Biochemist: The target is an MGMT family protein from Aquipuribacter: MDEATLTEYEEAVLDVVDSVPPGRVTTYGRVASLLAGAGLGGSARTVGSVMSSHGAAVAWWRVCPVSGAAPAHPAEAVRRWADEGTPLRRADPRDPSAVRVDLASALSELHLPGWLAGR

The starting design is a 78-residue minibinder: FKRYEDMTPAEREAQLARTRVYYDRKLARAAGPEERREVFRRYLEFLPPDITLEELRRWFGDRPGAREEFLRLAAARR

Backbone model:
């Protein structure tokens, strides 16, 4: 238990998420589709599992469900979105769990990490 | 997933180890000094906000080049 591991798929997910610029977001499904196109298996659920175990290492608030809801920790996600200027919908600051990213405005293009494309 | 504030010590250590593995891989892929500095900046950004000096030395400060980057970031603090 004292030795952490990172699979190729997990590393790929984290690198894709790490490439999302501040103020932009993506969805679990779009990350999954990108990696599936590169020959790595997986689904939105599999991406979600990676984020559940490794998400603290990257800007986890930039990956959300298609609803635009916070993926976790709504108060912190809203703070991060506000700090970055992420387009939001129905911002009621008294209820962070009700805040949504405006996906139509905020979606980022995604890029494969270079080590996947080069090999 | 849990925030660091909500973790037991064992959970915290496991998360610090997972974060270290990820950033070690980014460092291994970095093409030069500029990219390495950016990787260290990211790693520091995603360490717990309440990280102790002992933890910082253990998980961050043992990396090649990390001491220089830590001193640079500390000197450039906003």
């Amino acid at each position: 238990m004292d030795e952490a591991t990172l699979t190729e798929y997990e590393e790929a997910v984290l690198d894709v998420v790490d490439s999302v610029p501040p103020g932009r977001v993506t969805t679990y499904g779009r990350v999954a589709s990108l990696l599936a196109g590169a020959g790595l298996g997986g689904s939105a659920r599999t991406v979600g599992s990676v984020m559940s175990s490794h998400g603290a290492a990257v800007a986890w608030w930039r990956v959300c469900p298609v609803s635009g809801a916070a993926p976790a920790h709504p108060a912190e996600a809203v703070r991060r979105w506000a700090d970055e200027g992420t387009p939001l919908r129905r911002a009621d600051p008294r209820d962070p769990s009700a805040v949504r990213v405006d996906l139509a405005s905020a979606l980022s293009e995604l890029h494969l990490p270079g080590w996947l494309a080069g090999r | 997933f849990k925030r660091y504030e909500d973790m037991t010590p064992a959970e915290r250590e496991a998360q610090l180890a997972r974060t270290r593995v990820y950033y070690d891989r980014k460092l291994a892929r970095a093409a030069g000094p500029e990219e390495r500095r950016e990787v260290f900046r990211r790693y520091l950004e995603f360490l717990p906000p309440d990280i102790t000096l002992e933890e910082l030395r253990r998980w961050f400060g043992d990396r090649p080049g990390a001491r220089e980057e830590f001193l640079r970031l500390a000197a450039a603090r906003r």

Where does it sit?

Structural biologist: Mainly its first helix lies across the target's Leu6, Leu14 and Ser52 to Trp61, beside the acidic Glu11, Asp15 and Asp18. Every complex here is a computed model, and every binding outcome a prediction, not a measurement.

Biochemist: Does the binder mutation R63L leave the target bound more firmly?

Structural biologist: Yes, more firmly, in the prediction. Neither side chain in this loop keeps contact with the target, and the binder's Phe1 loses its packing on target Ala56, so contacts don't explain the gain. R63L is carried forward.

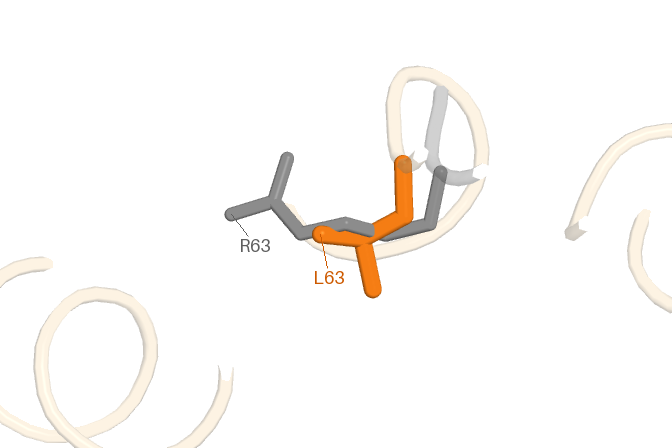
R63L, with no target residue near enough to draw; close-ups show old side chains gray, new ones orange and target residues blue. Throughout, dashed lines are the polar contacts of just the one model drawn; the discussion ignores those that don't recur across predictions.

Biochemist: Does A14L lose or gain affinity against that running best?

Structural biologist: It gains predicted affinity and is kept. Alanine in the first helix has no lasting contact, whereas leucine grazes target Asp2, and the binder's Arg18 now packs on target Ser53. The longer side chain may help seat this edge of the interface.

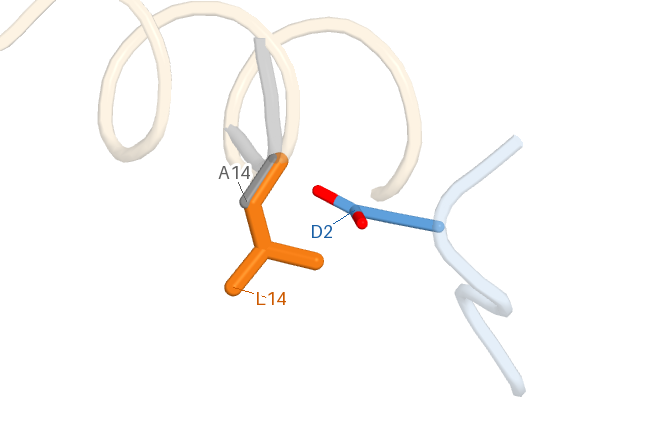
A14L beside target Asp2.

Biochemist: How does Y22F alter the interaction?

Structural biologist: The modelled interaction is diminished. Phenylalanine keeps the first helix packed on target Leu6, Leu14, Asp15 and Val58, but lacks the hydroxyl that hydrogen-bonds to Asp15. That bond probably accounts for the difference.

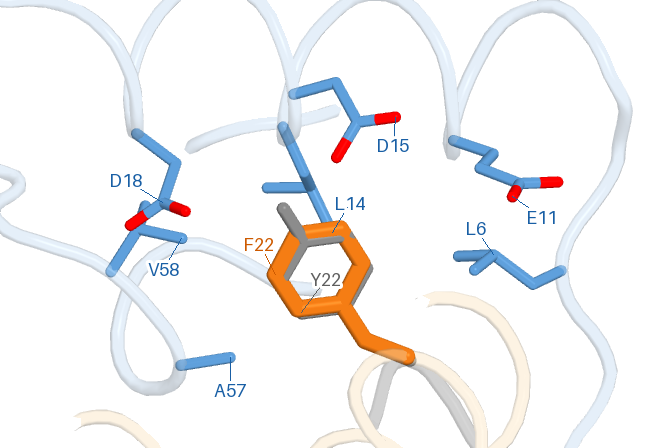
Y22F with target Leu6, Leu14, Asp15 and Val58.

Biochemist: Could Y23G give a tighter hold?

Structural biologist: No, a far looser hold is predicted. Tyr23 packs on target Ala57 and hydrogen-bonds to its backbone; glycine does neither. The binder's Gln15 and Thr19 also lose their packing on target Ala56 and Ala57, perhaps because glycine loosens the helix.

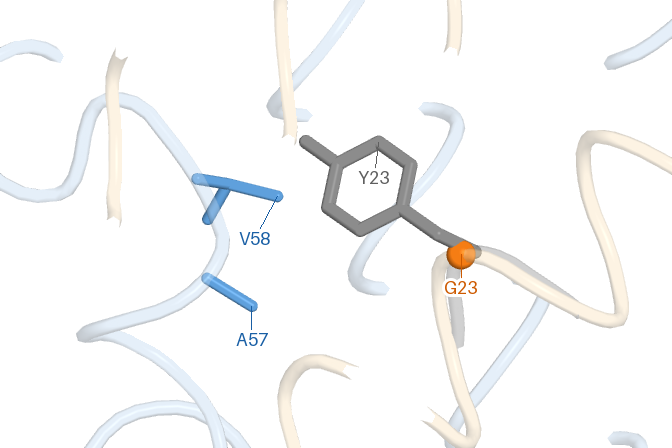
Y23G near target Ala57 and Val58.

Biochemist: Is Y22V beneficial, detrimental or neutral?

Structural biologist: Strongly detrimental, as computed. Valine touches target Leu6, Leu14 and Ala57 but misses Asp15 and Val58, and the binder's Arg25 comes away from Leu6. Since phenylalanine costs less, the ring seems to matter as well as the hydroxyl.

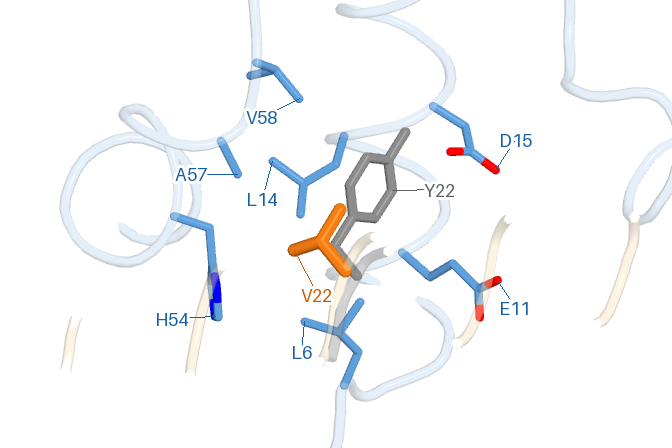
Y22V with target Leu6, Leu14, Asp15, Ala57 and Val58.

Biochemist: Is the target bound more firmly with R42K?

Structural biologist: No, about as firmly in the model, so arginine stays. From the second helix, lysine keeps both the salt bridge to target Asp18 and the hydrogen bond to its backbone. Either long, positive side chain apparently serves.

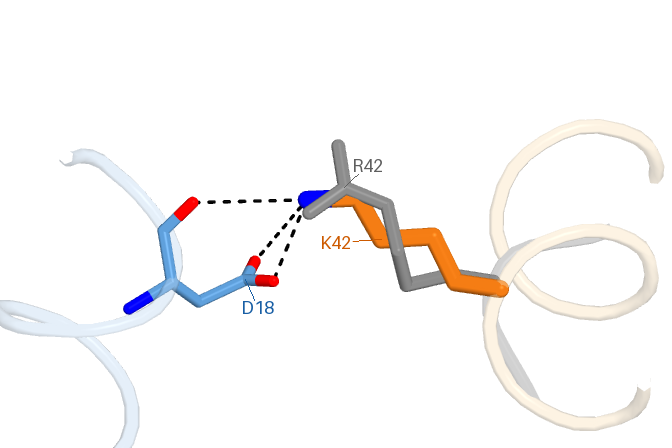
R42K beside target Asp18.

Biochemist: Does L14G lose or gain affinity?

Structural biologist: It loses predicted affinity. The light touch on target Asp2 disappears, as does binder Arg18's packing on target Ser53. Leucine thus beats both alanine and glycine, suggesting that some bulk helps here.

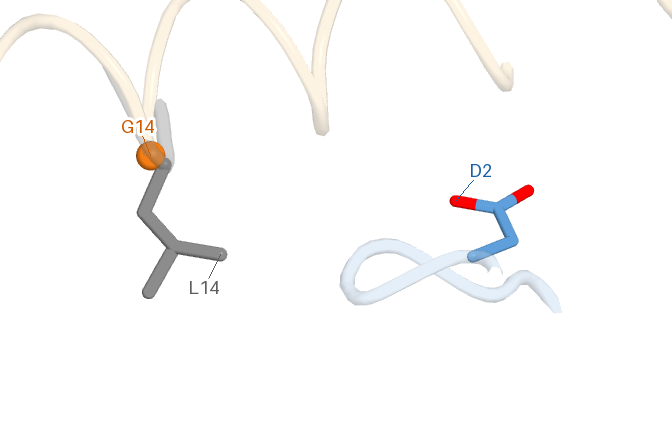
L14G beside target Asp2.

Biochemist: How do F1H, R18Y, R25V and R29W together alter the interaction?

Structural biologist: It is greatly diminished in the prediction, with no reliable placement of the binder. In the running best, Phe1 packs around target Trp60 and His73, Arg18 bonds to target Ser53's backbone, and Arg25 and Arg29 pair with target Glu11. Removing those charges could hurt, but no mutation can be singled out.

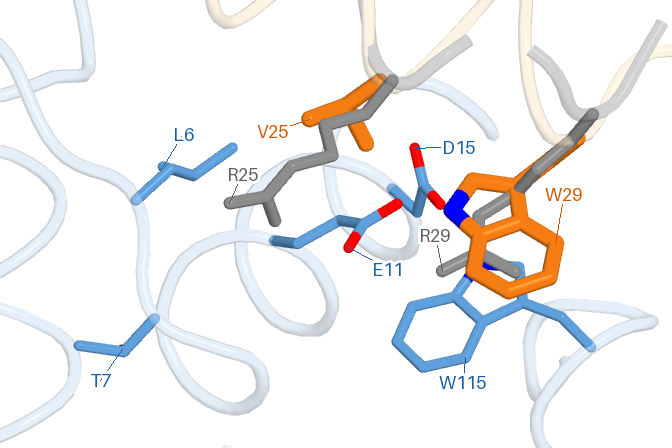
R25V and R29W, laid onto the earlier design's pose, near target Leu6, Glu11 and Trp115.

Biochemist: Could R29M tighten the hold?

Structural biologist: No, the computed hold is looser. Methionine still packs on target Trp115 from the first helix, but cannot make arginine's salt bridge to target Glu11. The charge appears to supply something that packing alone cannot.

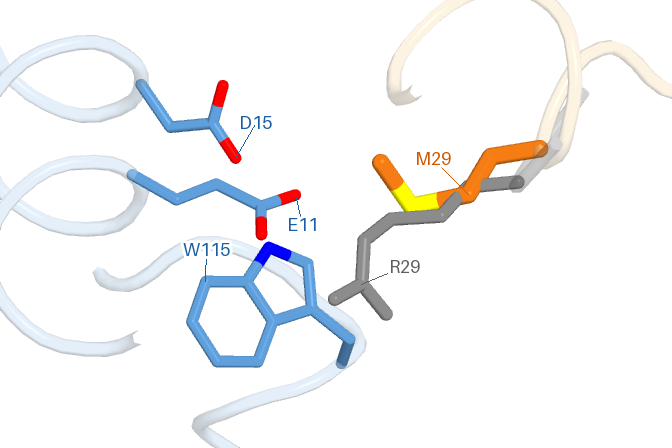
R29M with target Glu11, Asp15 and Trp115.

Biochemist: Which label fits A17M, Y22M, R25K and R42H combined?

Structural biologist: Strongly detrimental by prediction, and the binding geometry is uncertain. Ala17 only brushes target Ala4, but Tyr22, Arg25 and Arg42 engage target Asp15, Glu11 and Asp18, respectively. Losing Tyr22 is a plausible cause, though the others may contribute.

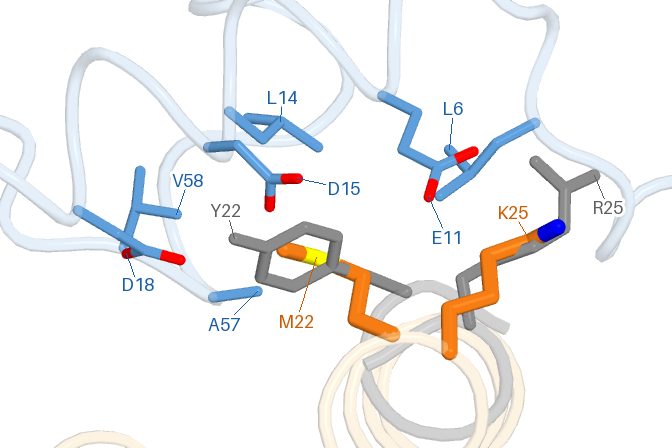
Y22M and R25K near target Leu6, Glu11, Leu14 and Asp15.

Biochemist: Do F1M, M7L, Q15R and T19N leave the target bound more firmly?

Structural biologist: Yes, more firmly in the model, and all four are carried forward. In the opening loop, Met1 keeps phenylalanine's packing on target Ser52 and Trp60 and its backbone bond to His73, while trading packing on Ala72 and His73 for Gly55 and Ala56. Its flexibility may suit that surface. Position 7 stays out of contact, and positions 15 and 19 still pack on target Ala56 and Ala57. The credit belongs to the set.

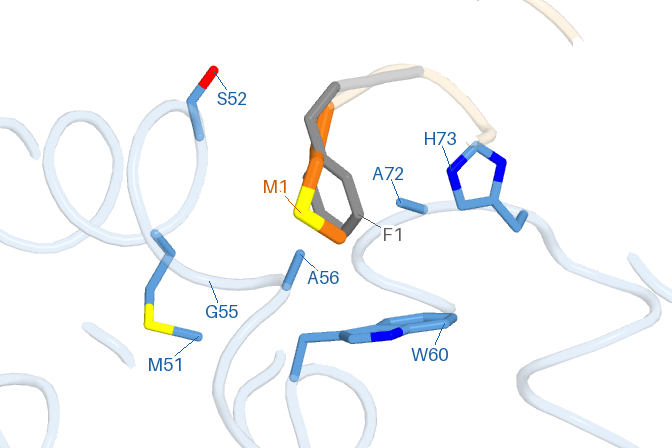
F1M with target Ser52, Gly55, Ala56, Trp60 and His73.

Biochemist: Against this running best, do M1A, R3L, Y22I and R29I lose or gain affinity?

Structural biologist: They lose a great deal of predicted affinity, and no trustworthy pose emerges. They remove Met1's side chain from target Trp60, replace Arg3 against target His73, and strip the groups that bond to target Asp15 and Glu11. The earlier mutations at 22 and 29 make those positions likely contributors.

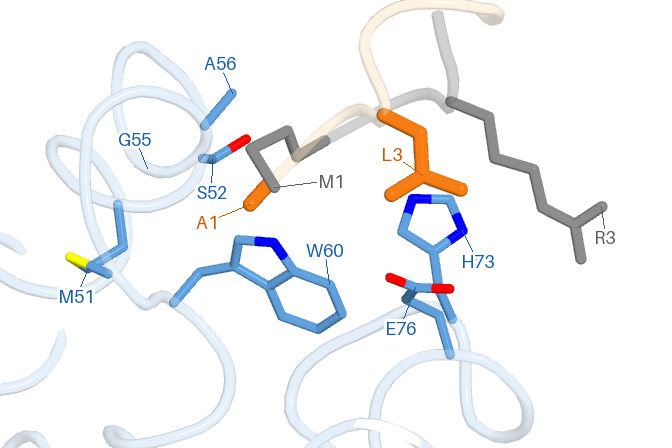
M1A and R3L near target Ser52, Trp60, His73 and Glu76.

Biochemist: How do L16A, N19T, V21A and V39I alter the interaction?

Structural biologist: It is diminished, as modelled. Positions 16 and 39 stay clear of the target, and threonine, like asparagine, packs on target Ala57. Ala21 only skims target Ala4 and Leu6, where valine packs, and binder Arg25 loses its bond to Leu6's backbone. New contacts to target Glu3 and Leu14 evidently don't compensate. Thinner packing at 21 may matter, but isn't tested alone.

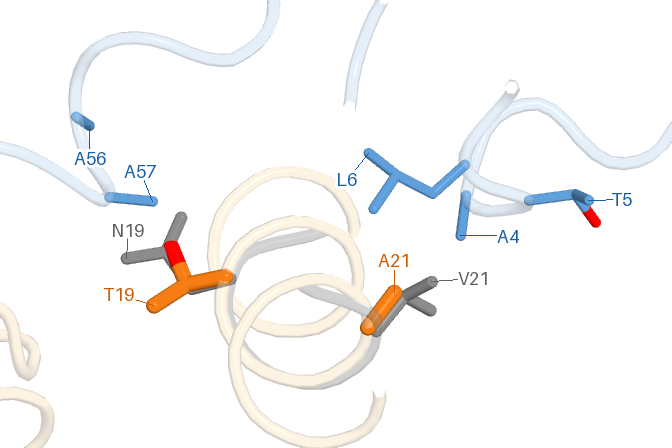
V21A and N19T with target Ala4, Leu6 and Ala57.

Biochemist: Could F46Y give a tighter hold?

Structural biologist: No, the predicted hold stays similar, and phenylalanine remains. Both rings pack from the second helix onto target Ala57, Val58, Ala59 and Trp61. The added hydroxyl finds no hydrogen-bond partner on the target, which may be why it adds nothing.

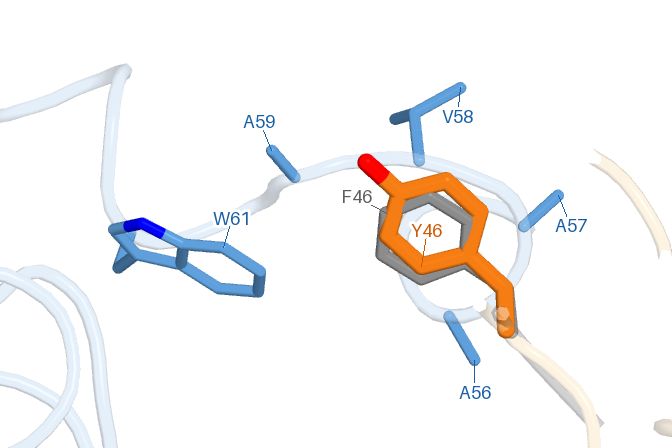
F46Y with target Ala57, Val58, Ala59 and Trp61.

Biochemist: Is R18K beneficial, detrimental or neutral?

Structural biologist: Neutral, as computed, so Arg18 stays. Lysine still packs on target Ala4 and His54 and hydrogen-bonds to Ser53's backbone. It gives up packing on Ser53, so that contact seems dispensable.

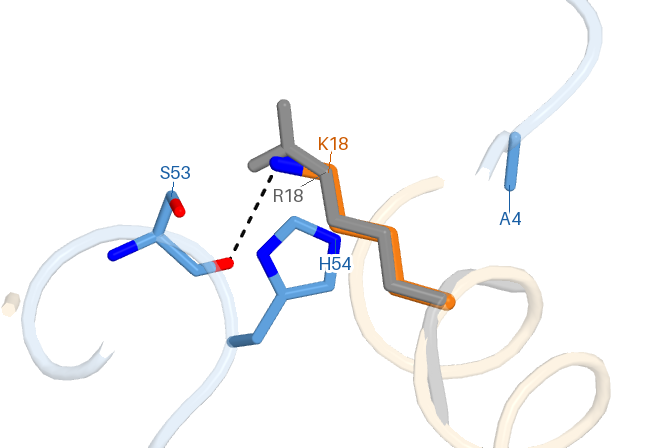
R18K with target Ala4, Ser53 and His54.

Biochemist: Is the target bound more firmly with N19E, Y23L, E38R and G61P?

Structural biologist: No, far less firmly in the prediction. Glu19 still packs on target Ala57, and positions 38 and 61 touch the target neither before nor after. Leu23 loses tyrosine's packing and hydrogen bond at Ala57, echoing Y23G, although the added negative charge at 19 or proline in the third helix could also hurt.

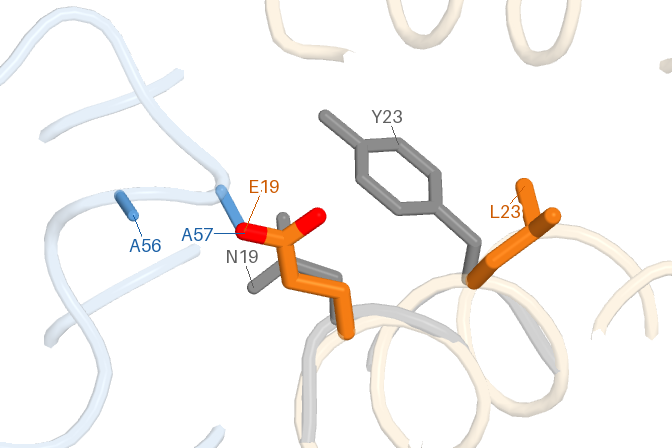
N19E and Y23L near target Ala56 and Ala57.

Biochemist: Does R67V lose or gain affinity?

Structural biologist: It loses predicted affinity. Neither residue in the fourth helix has a lasting target contact, though binder Met1 slips off target Ser52. Valine suits helices poorly and might disturb the fold, but the contacts leave the cause unclear.

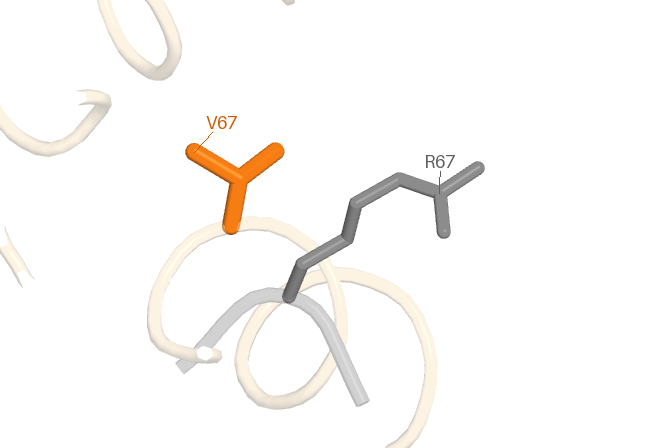
R67V, with no target residue near enough to draw.

Biochemist: Which design is best overall?

Structural biologist: The one carrying F1M, M7L, A14L, Q15R, T19N and R63L. It is predicted to bind far better than the start, with a confidently modelled interface: MKRYEDLTPAERELRLARNRVYYDRKLARAAGPEERREVFRRYLEFLPPDITLEELRRWFGDLPGAREEFLRLAAARR

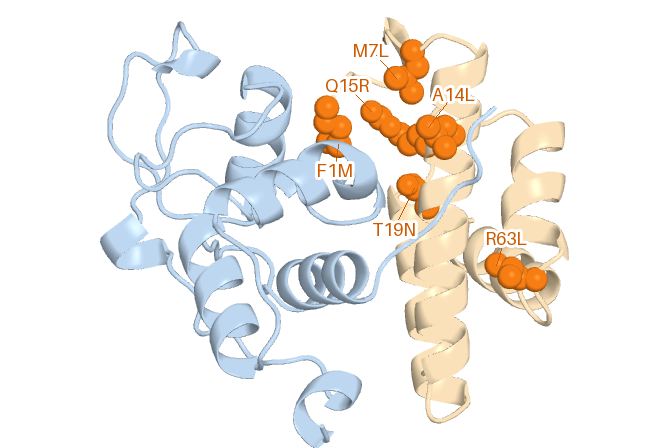
The final complex, target pale blue and binder pale orange, with side chains that differ from the start as orange spheres.

Biochemist: What does this target want from a binder?

Structural biologist: The predictions favor tyrosine at binder position 22, packing on target Leu6, Leu14 and Val58 while bonding to Asp15, and tyrosine at 23, against target Ala57. Around them they favor positive side chains facing the target's Glu11, Asp15 and Asp18: Arg25, Lys26, Arg29, and arginine or lysine at 42, with direct support at 29. Position 18 accepts arginine or lysine, and 46 phenylalanine or tyrosine. Leucine is favored at 14 and 63, while Met1 and Val21 have support only from combined mutations. The models argue against shrinking either tyrosine, dropping the hydroxyl at 22 or the charge at 29, putting glycine at 14, and assuming that positions away from the interface, such as 67, can change freely.